The surface this minibinder covered was mostly a run of β-strands, with hydrophobic side chains near its middle and charged residues on the strands and loops around them. The target was a DUF386-containing protein from Pseudovibrio. All structures and binding outcomes here came from a predictive model, and none was measured in an assay.

Target sequence: MLSANLDHLEIIPFISTELKQLLKDAKEFLSEDREAGRYDLDGDKVFAMVVDAQTQPIEERRPEFHADYADIQVLLEGTEVLGYGHMPAGAITEDKMADKDVAFTAEIASEKTVLMAPRDFAVFFPGELHRPLVAPDGKGAPVRKAIFKVHRSVLEPS

Starting binder, 63 residues: MPESDLILYEYGDNIYVYQYNGQYYVVFANRDEEEEIEDLVEEGDDERLLALLERLRRRFRRR

The predicted pose of the binder on its target:
């Protein structure tokens, strides 16, 4: 898990060349106001989803993780809390990994949170538990976010 | 075979991508709407499923 702001990438200079380039590409893509939709940036290896969504109380949000893709989640408008953890997934409550590259759990062990402001991002690597769209004040509110999906082969050494 | 058929993808909780006529669309569905999506998928009712997804897409239309 890595979190920073797209307008201040200079404070995280000691990341892999591949991740640095992806964050620069994400910043450039979001330099324009994008309509909600899916945008293929490098075939099916790298794509973005721009979504208008609703935050919810934490108890209504399910923890999730992916096997093949990393997430770069960028808040564009509103306020969002992201839950996350450093421990492997425990019991899986719903397994859609083969078809959808996602599985859900009931909880995140030793759950941590990050409060997102506009243009903040969080990177979740394959296997990292995260709980998106948590309402900061326990009340649902509109948000706009971009989710970049990056296939692990783009990030792995050859 | 043509790419005109409805294909539905789920990307995390509450976020769905559908492909229709070669175009991709992204929608957010609340808990009740997810249940409705699941029911229509189980029934195989692609016409009603597309109508629901199109309604959800237009709900957050930007000006």
């Amino acid at each position: 898990m890595l979190s920073a702001n797209l307008d201040h990438l200079e404070i995280i200079p000691f990341i892999s060349t591949e991740l640095k380039q992806l964050l620069k590409d994400a910043k450039e893509f979001l330099s324009e106001d994008r309509e909600a939709g899916r945008y293929d940036l490098d075939g099916d290896k790298v794509f973005a989803m721009v979504v208008d969504a609703q935050t919810q109380p934490i108890e209504e949000r399910r923890p999730e993780f992916h096997a093949d893709y990393a997430d770069i989640q960028v808040l564009l408008e509103g306020t969002e809390v992201l839950g996350y953890g450093h421990m492997p997934a425990g019991a899986i409550t719903e397994d859609k990994m083969a078809d959808k590259d996602v599985a859900f759990t009931a909880e995140i062990a030793s759950e941590k949170t990050v409060l997102m402001a506009p243009r903040d991002f969080a990177v979740f690597f394959p296997g990292e538990l995260h709980r998106p769209l948590v309402a900061p004040d326990g009340k649902g509110a509109p948000v706009r976010k971009a989710i970049f999906k990056v296939h692990r082969s783009v990030l792995e050494p050859s | 075979m043509p790419e005109s058929d409805l294909i539905l993808y789920e990307y995390g909780d509450n976020i769905y991508v559908y492909q229709y006529n070669g175009q991709y669309y992204v929608v957010f569905a609340n808990r009740d709407e997810e249940e409705e999506i699941e029911d229509l998928v189980e029934e195989g009712d692609d016409e009603r499923l597309l109508a629901l997804l199109e309604r959800l897409r237009r709900r957050f239309r930007r000006r």

At the start, the binder's strands laid Y11 on target F47 and M49, V17 on target R38 and M49, and F28 on target A53, Q54 and L133. Residue numbers belong to the binder unless marked as the target's, and each design was made from the running best.

Design 1 carried I15W/R62K. I15, on strand 2, grazed target V51 and I147, while the binder's R62, in its tail, had no lasting partner. Predicted affinity fell. The model could not place the binder confidently, perhaps because tryptophan was too bulky for position 15.

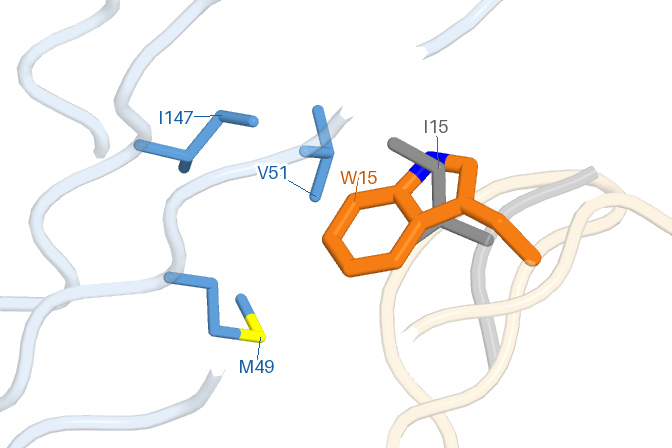
I15W beside target M49, V51 and I147, with the old side chain gray, the new one orange and target residues blue. The close-ups each come from a single predicted structure, whose polar contacts are dashed; only those that persist from model to model count as bonds in the text.

Design 2 introduced Y9D/D13S. Y9, on strand 1, made no steady contact; loop residue D13 had a salt bridge to target R62, a backbone hydrogen bond to target E64 and packing against target F104. The pair was predicted to be advantageous and became the running best. S13 kept only the backbone bond but added another hydrogen bond to target E64, and D9 brushed target K100. Removing a carboxylate beside a glutamate may have eased repulsion, though neither replacement was tested alone.

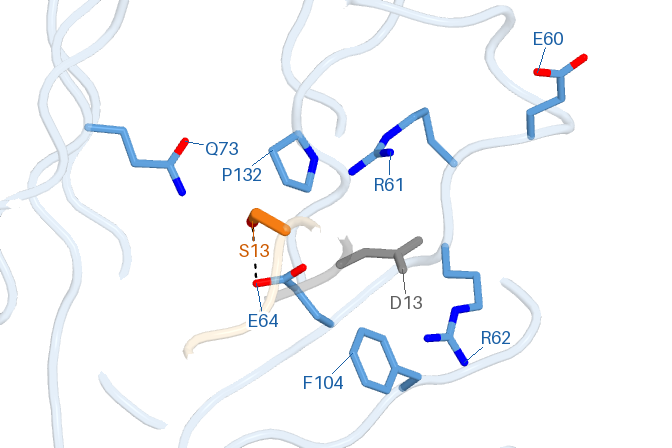
D13S among target R61, R62, E64 and F104.

In design 3, S13R/Y24H/F28L altered that serine and two strand 3 residues: Y24, resting on target R38, and F28, on target A53, Q54 and L133. Predicted affinity was far lower. No reliable complex emerged; crowding in the loop and lost aromatic packing were both plausible causes.

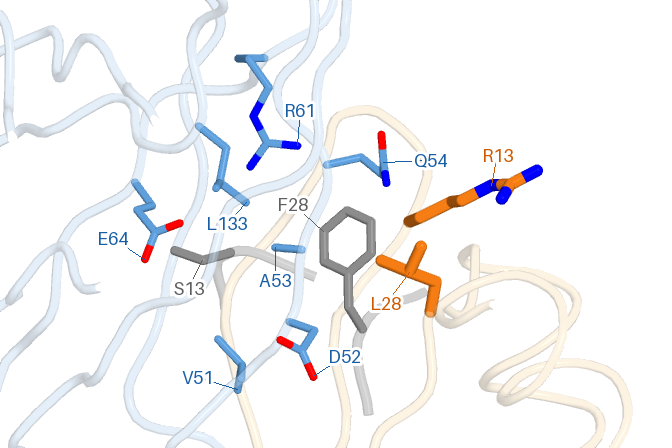
F28L and S13R with target A53, Q54, E64 and L133.

Design 4, F28N/E43A, changed the same phenylalanine along with E43, a helix residue without a target partner. It was predicted to be harmful. N28 touched target A53 and hydrogen-bonded to the backbone of target Q54 but lost target L133, while E34 gained a salt bridge to target R62. These polar gains apparently did not replace the ring's packing.

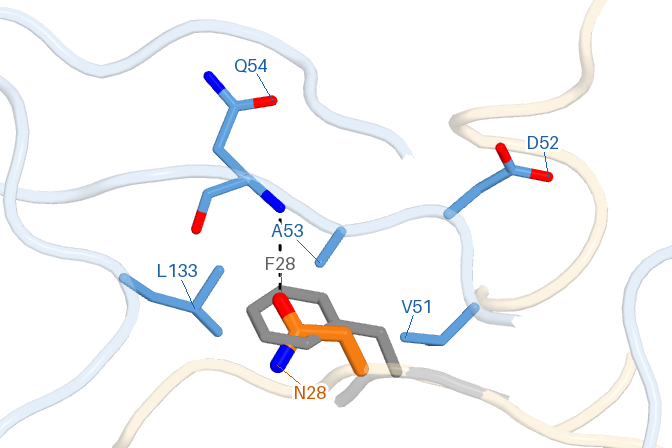
F28N next to target A53, Q54 and L133.

Design 5 combined E10D/V26A/F28N. Besides F28, this affected E10 on strand 1, which lay against target K96 and K100 and salt-bridged the former, and V26 on strand 3, which covered target G37, R38 and V51. The set was expected to reduce affinity. Its placement was uncertain, and with three side chains shortened together, none could be singled out.

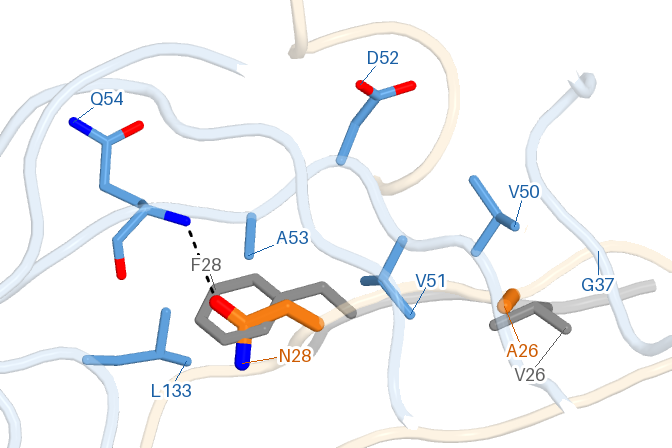
F28N and V26A with target G37, V51, A53 and L133.

Design 6 made S13L/V26I/V27Y, where S13 bonded to target E64, V26 sat on target G37, R38 and V51, and V27 skimmed target V51. Predicted affinity fell sharply. The model settled on no binding mode. Leucine cannot supply serine's side-chain hydrogen bond, and all three larger residues may have crowded the interface.

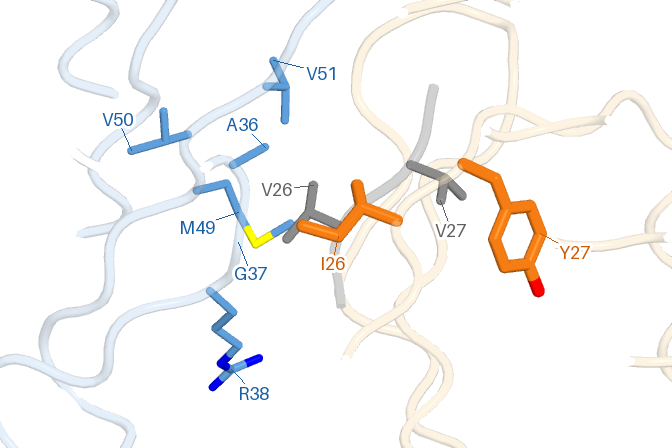
V26I and V27Y near target G37, R38 and V51.

G12F/S13W, in design 7, replaced the same serine and the preceding glycine, which lightly touched target E64, V102 and F104. This was predicted to be severely damaging. No dependable arrangement was found, suggesting little room for two aromatic rings where strand 1 turned.

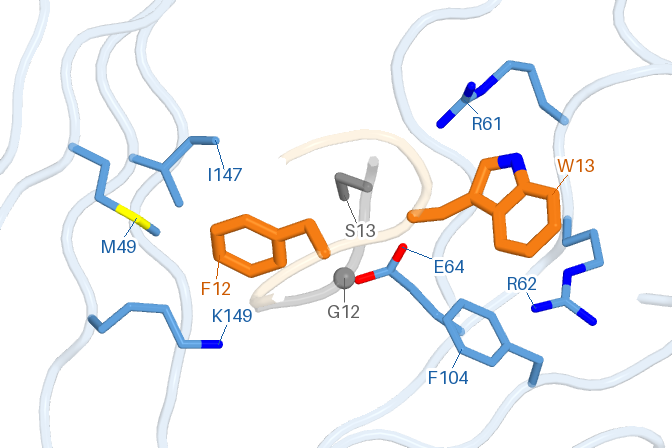
G12F and S13W amid target R61, R62, E64 and F104.

Design 8 tried E10W/V17Y, exchanging the salt-bridge partner of target K96 and the strand 2 valine on target R38 and M49. Predicted affinity was lower. W10 spread over target K96, K100, V102 and F104 without the salt bridge, Y17 lost target M49, and Y24 came off target R38. Wider packing at position 10 seemingly did not repay those losses.

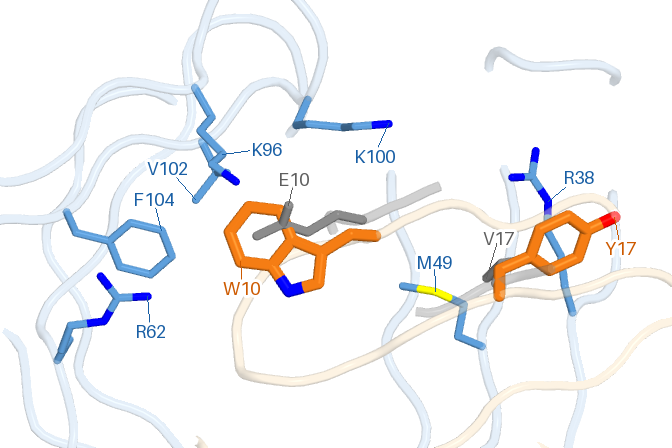
E10W and V17Y with target R38, M49, K96 and F104.

Design 9 held F28L/E38D/R62Q. F28 occupied its patch around target A53, helix residue E38 paired with target K96 near target E94, and the binder's R62 had no regular partner. The combination was predicted to be harmful. Its contacts could not be read with confidence, but shorter side chains at 28 and 38 may have reached their partners poorly.

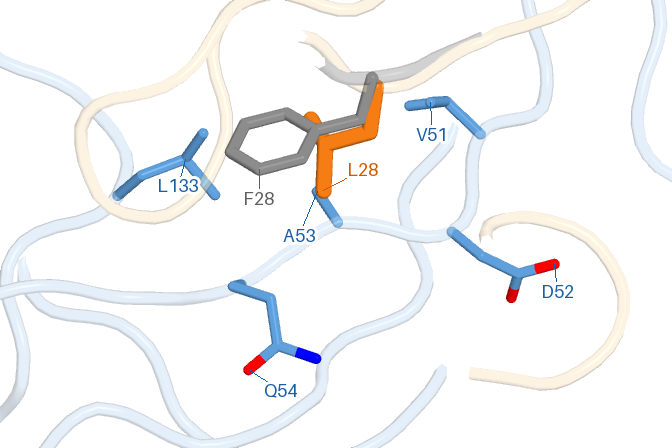
F28L, laid onto the earlier design's pose, near target A53, Q54 and L133.

In design 10, N14E/F28I/R31K changed F28, the loop asparagine hydrogen-bonded to target R61, and a helix arginine lying against the like-charged target R62. Predicted affinity dropped. The binder's position was unresolved; loss of the ring was one possible reason.

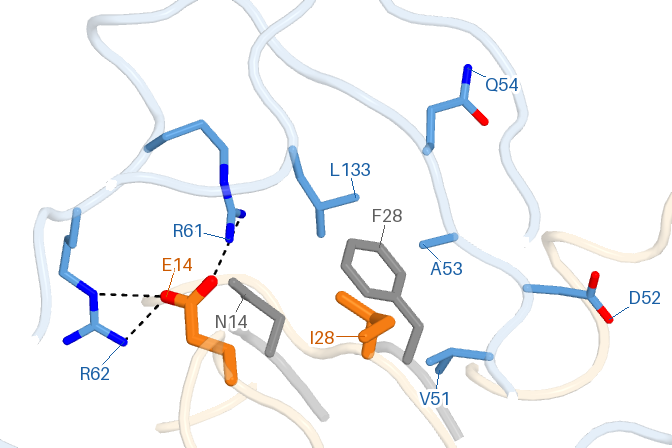
F28I and N14E with target A53, R61, R62 and L133.

Design 11 brought E10G/F28H/F60R. E10 paired with target K96, F28 covered target A53, Q54 and L133, and F60, in the tail, leaned on target D52. These replacements were expected to reduce affinity. The model gave no trustworthy complex, possibly because a salt bridge and two hydrophobic side chains went at once.

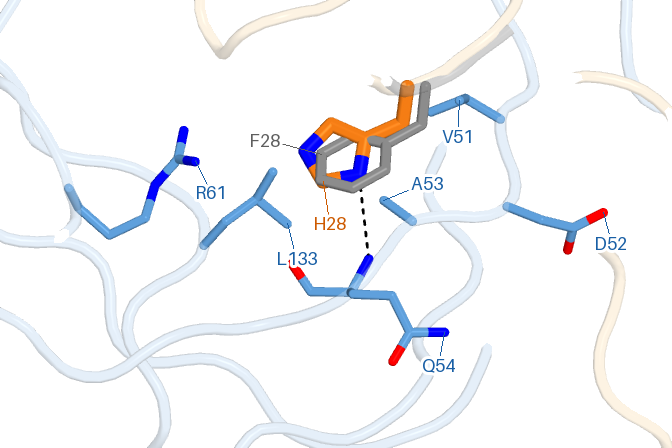
F28H facing target A53, Q54 and L133.

Design 12 brought Y20W/V26A. Y20, on strand 2, had no steady target contact, and V26 covered target G37, R38 and V51. Predicted affinity rose, making this the running best. W20 also lacked a partner, and A26 retained only target G37, so these contacts did not explain the gain. V26A had also appeared in design 5, a reminder that a losing combination need not condemn each member.

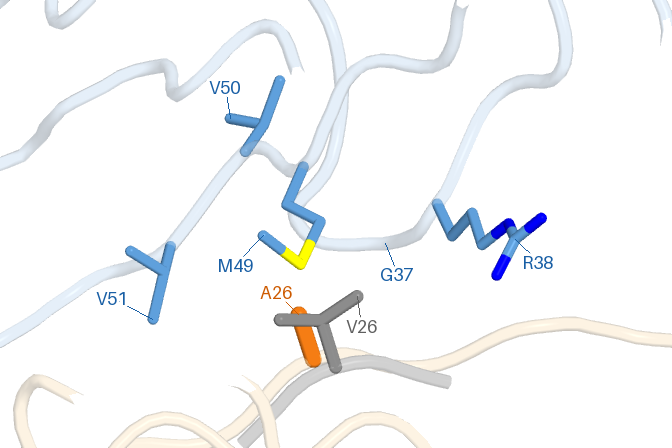
V26A beside target G37, R38 and V51.

Design 13, E10F/Y24Q/F28V, replaced the glutamate at target K96, the tyrosine on target R38 and the ring by target A53. It was predicted to be damaging. F10 extended to target V102 and F104 but made no salt bridge, Q24 only grazed the target, and V28 met target V51 and A53 while losing target Q54 and L133. New packing of I15 on target I147 and F60 on target Q54 apparently did not compensate.

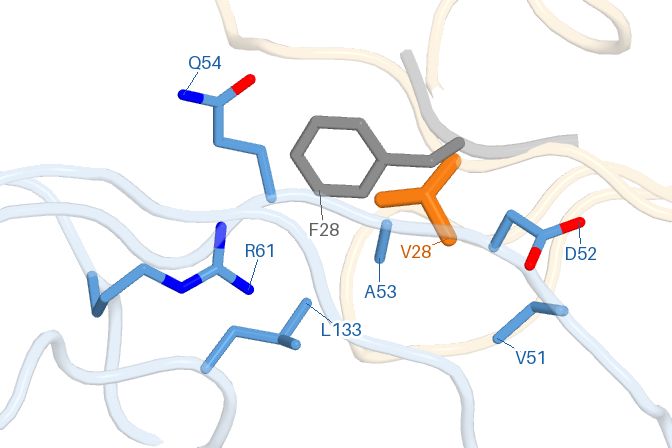
F28V with target V51, A53, Q54 and L133.

Design 14 revisited the partners of target K96 and R38 with E10Q/Y24D. Predicted affinity fell. Q10 offered target K96 a hydrogen bond in place of a salt bridge, while D24 still lay on target R38. Elsewhere, S13 lost a hydrogen bond to target E64, I15 left target V51, and the binder's R62 lost a salt bridge to target E77. The cost may therefore have been spread across the interface.

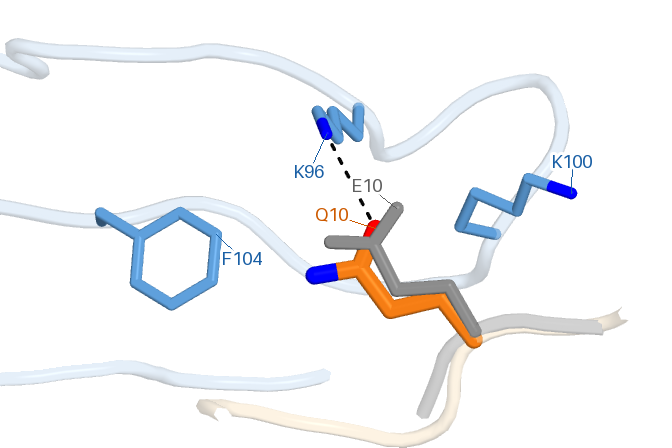
E10Q near target K96, K100 and F104.

Design 15 carried E34D/R62H. Helix residue E34 just reached target R62, while the binder's own R62 paired with target E77, close to target R144. Predicted affinity was lower. Neither new residue held a contact, although A26 gained target V51. Losing the tail's salt bridge was a plausible cause.

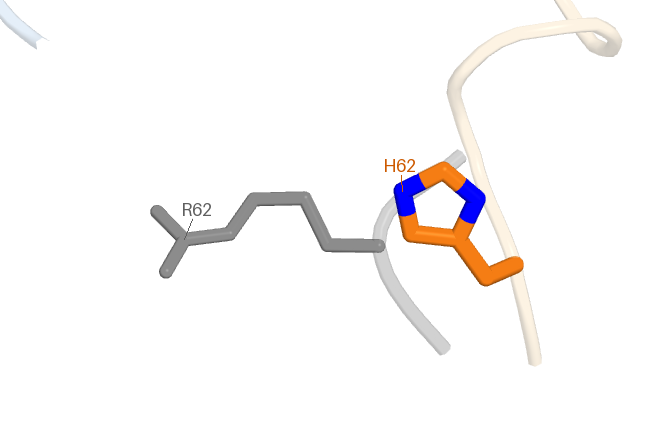
R62H, with the old binder laid onto the new pose and no target residue near enough to draw.

In design 16, E10M/I15F/R31M replaced E10 at target K96 and K100, I15 on target V51, and R31, by then without a steady partner. The set was expected to reduce affinity greatly. No convincing docking was obtained. As in design 1, an aromatic residue at 15 may have been too large, and methionine at 10 could not pair with lysine by charge.

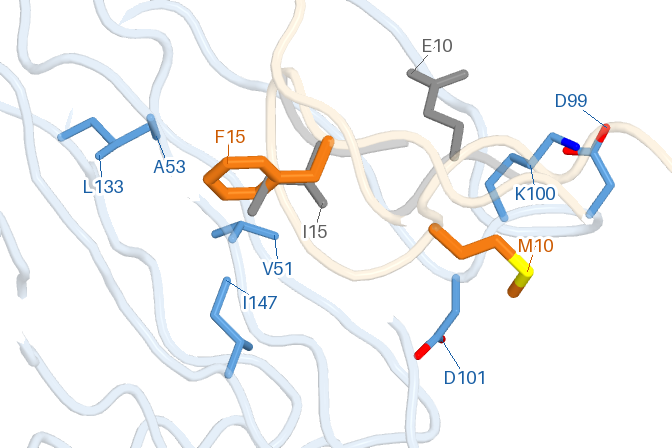
I15F and E10M with target V51, K100 and I147.

Design 17 made Y11Q/Y24W/F28N. Y11, on strand 1, hydrogen-bonded to target R38 and lay on target F47 and M49; Y24 met target R38, and F28 its usual patch. Predicted affinity fell steeply. Q11 kept the packing without the hydrogen bond, W24 stayed on target R38, and F60 gained target Q54, but N28 held only target A53. The missing F28 ring was again a suspect, though not isolated.

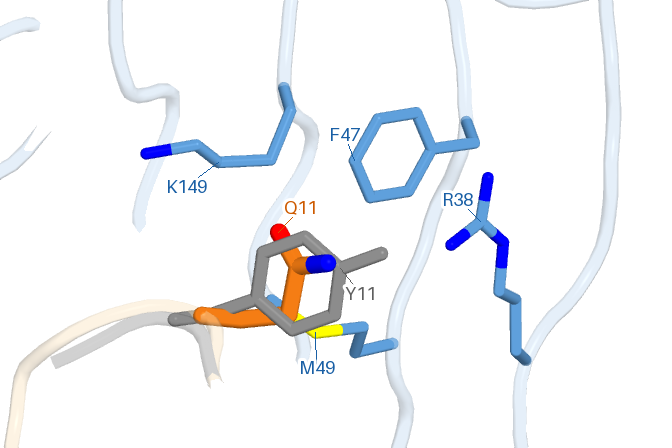
Y11Q beside target R38, F47 and M49.

Design 18 tried V17I/V27A, where V17 rested on target R38 and M49 and V27 brushed target V51. The pair was predicted to be harmful. I17 kept both partners and A27 had none, while A26 moved from target G37 to target A36, E10 left target K100, and the binder's R62 lost target E77. Small changes in bulk may have shifted how the sheet sat.

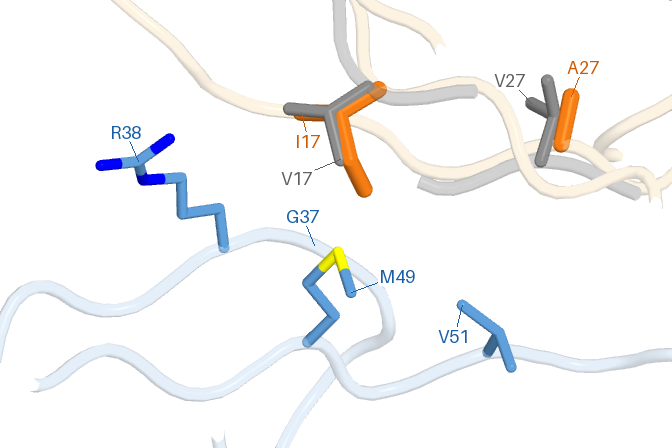
V17I and V27A near target R38, M49 and V51.

Design 19 made Y11Q/N14G/V17T. Y11 contacted target R38, F47 and M49, N14 hydrogen-bonded to target R61, and V17 rested on target R38 and M49. Predicted affinity was far higher, and this became the running best. Q11 and T17 preserved the packing, while the hydrogen bonds from 11 and 14 disappeared. S13 gained a backbone hydrogen bond to target R61, and the binder's R62 a salt bridge to target D33. Glycine may have let the loop settle more favorably, but no single replacement could be credited.

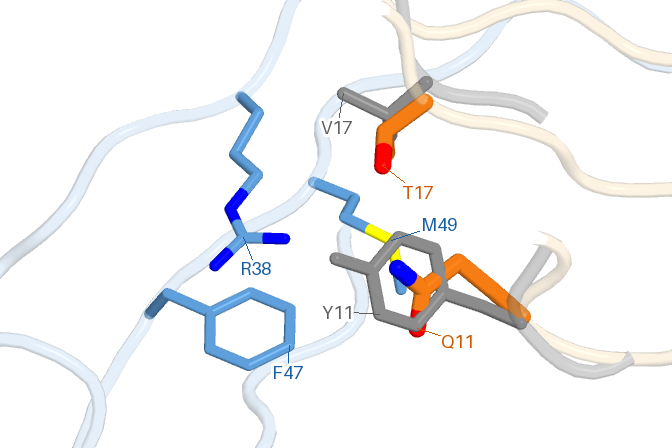
Y11Q and V17T with target R38, F47 and M49.

Design 19 was the overall best, carrying Y9D/Y11Q/D13S/N14G/V17T/Y20W/V26A. Its interface was modelled confidently, and its predicted affinity was far higher than that of the start.

Final sequence: MPESDLILDEQGSGIYTYQWNGQYYAVFANRDEEEEIEDLVEEGDDERLLALLERLRRRFRRR

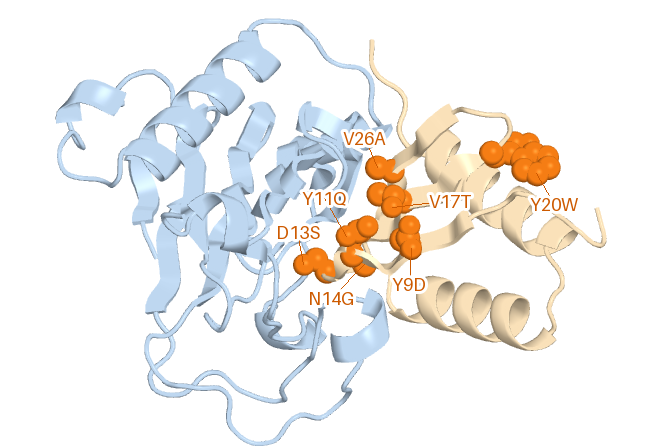
The whole final complex, with the target pale blue, the binder pale orange and side chains differing from the start as orange spheres.

Overall, the predictions favored phenylalanine at 28 against target A53, Q54 and L133, glutamate at 10 paired with target K96, and tyrosine at 24 on target R38, where the final design also joined the target backbone to backbone. Every design replacing one of these fared worse, although always with other replacements present. The best design also kept I15 on target V51, E38 paired with target K96, F60 on target D52 and A53, and arginine at 62 bridging target D33 and E77.

Around the turn, the predictions favored small residues: glycine at 12 and 14, and serine at 13 bonding to target E64. Glutamine at 11 and threonine at 17 sufficed to cover target M49, as did alanine at 26 over target G37. They disfavored designs that put bulky side chains at 12, 13, 15 or 17, or that traded the salt bridge at 10 for broader hydrophobic contact.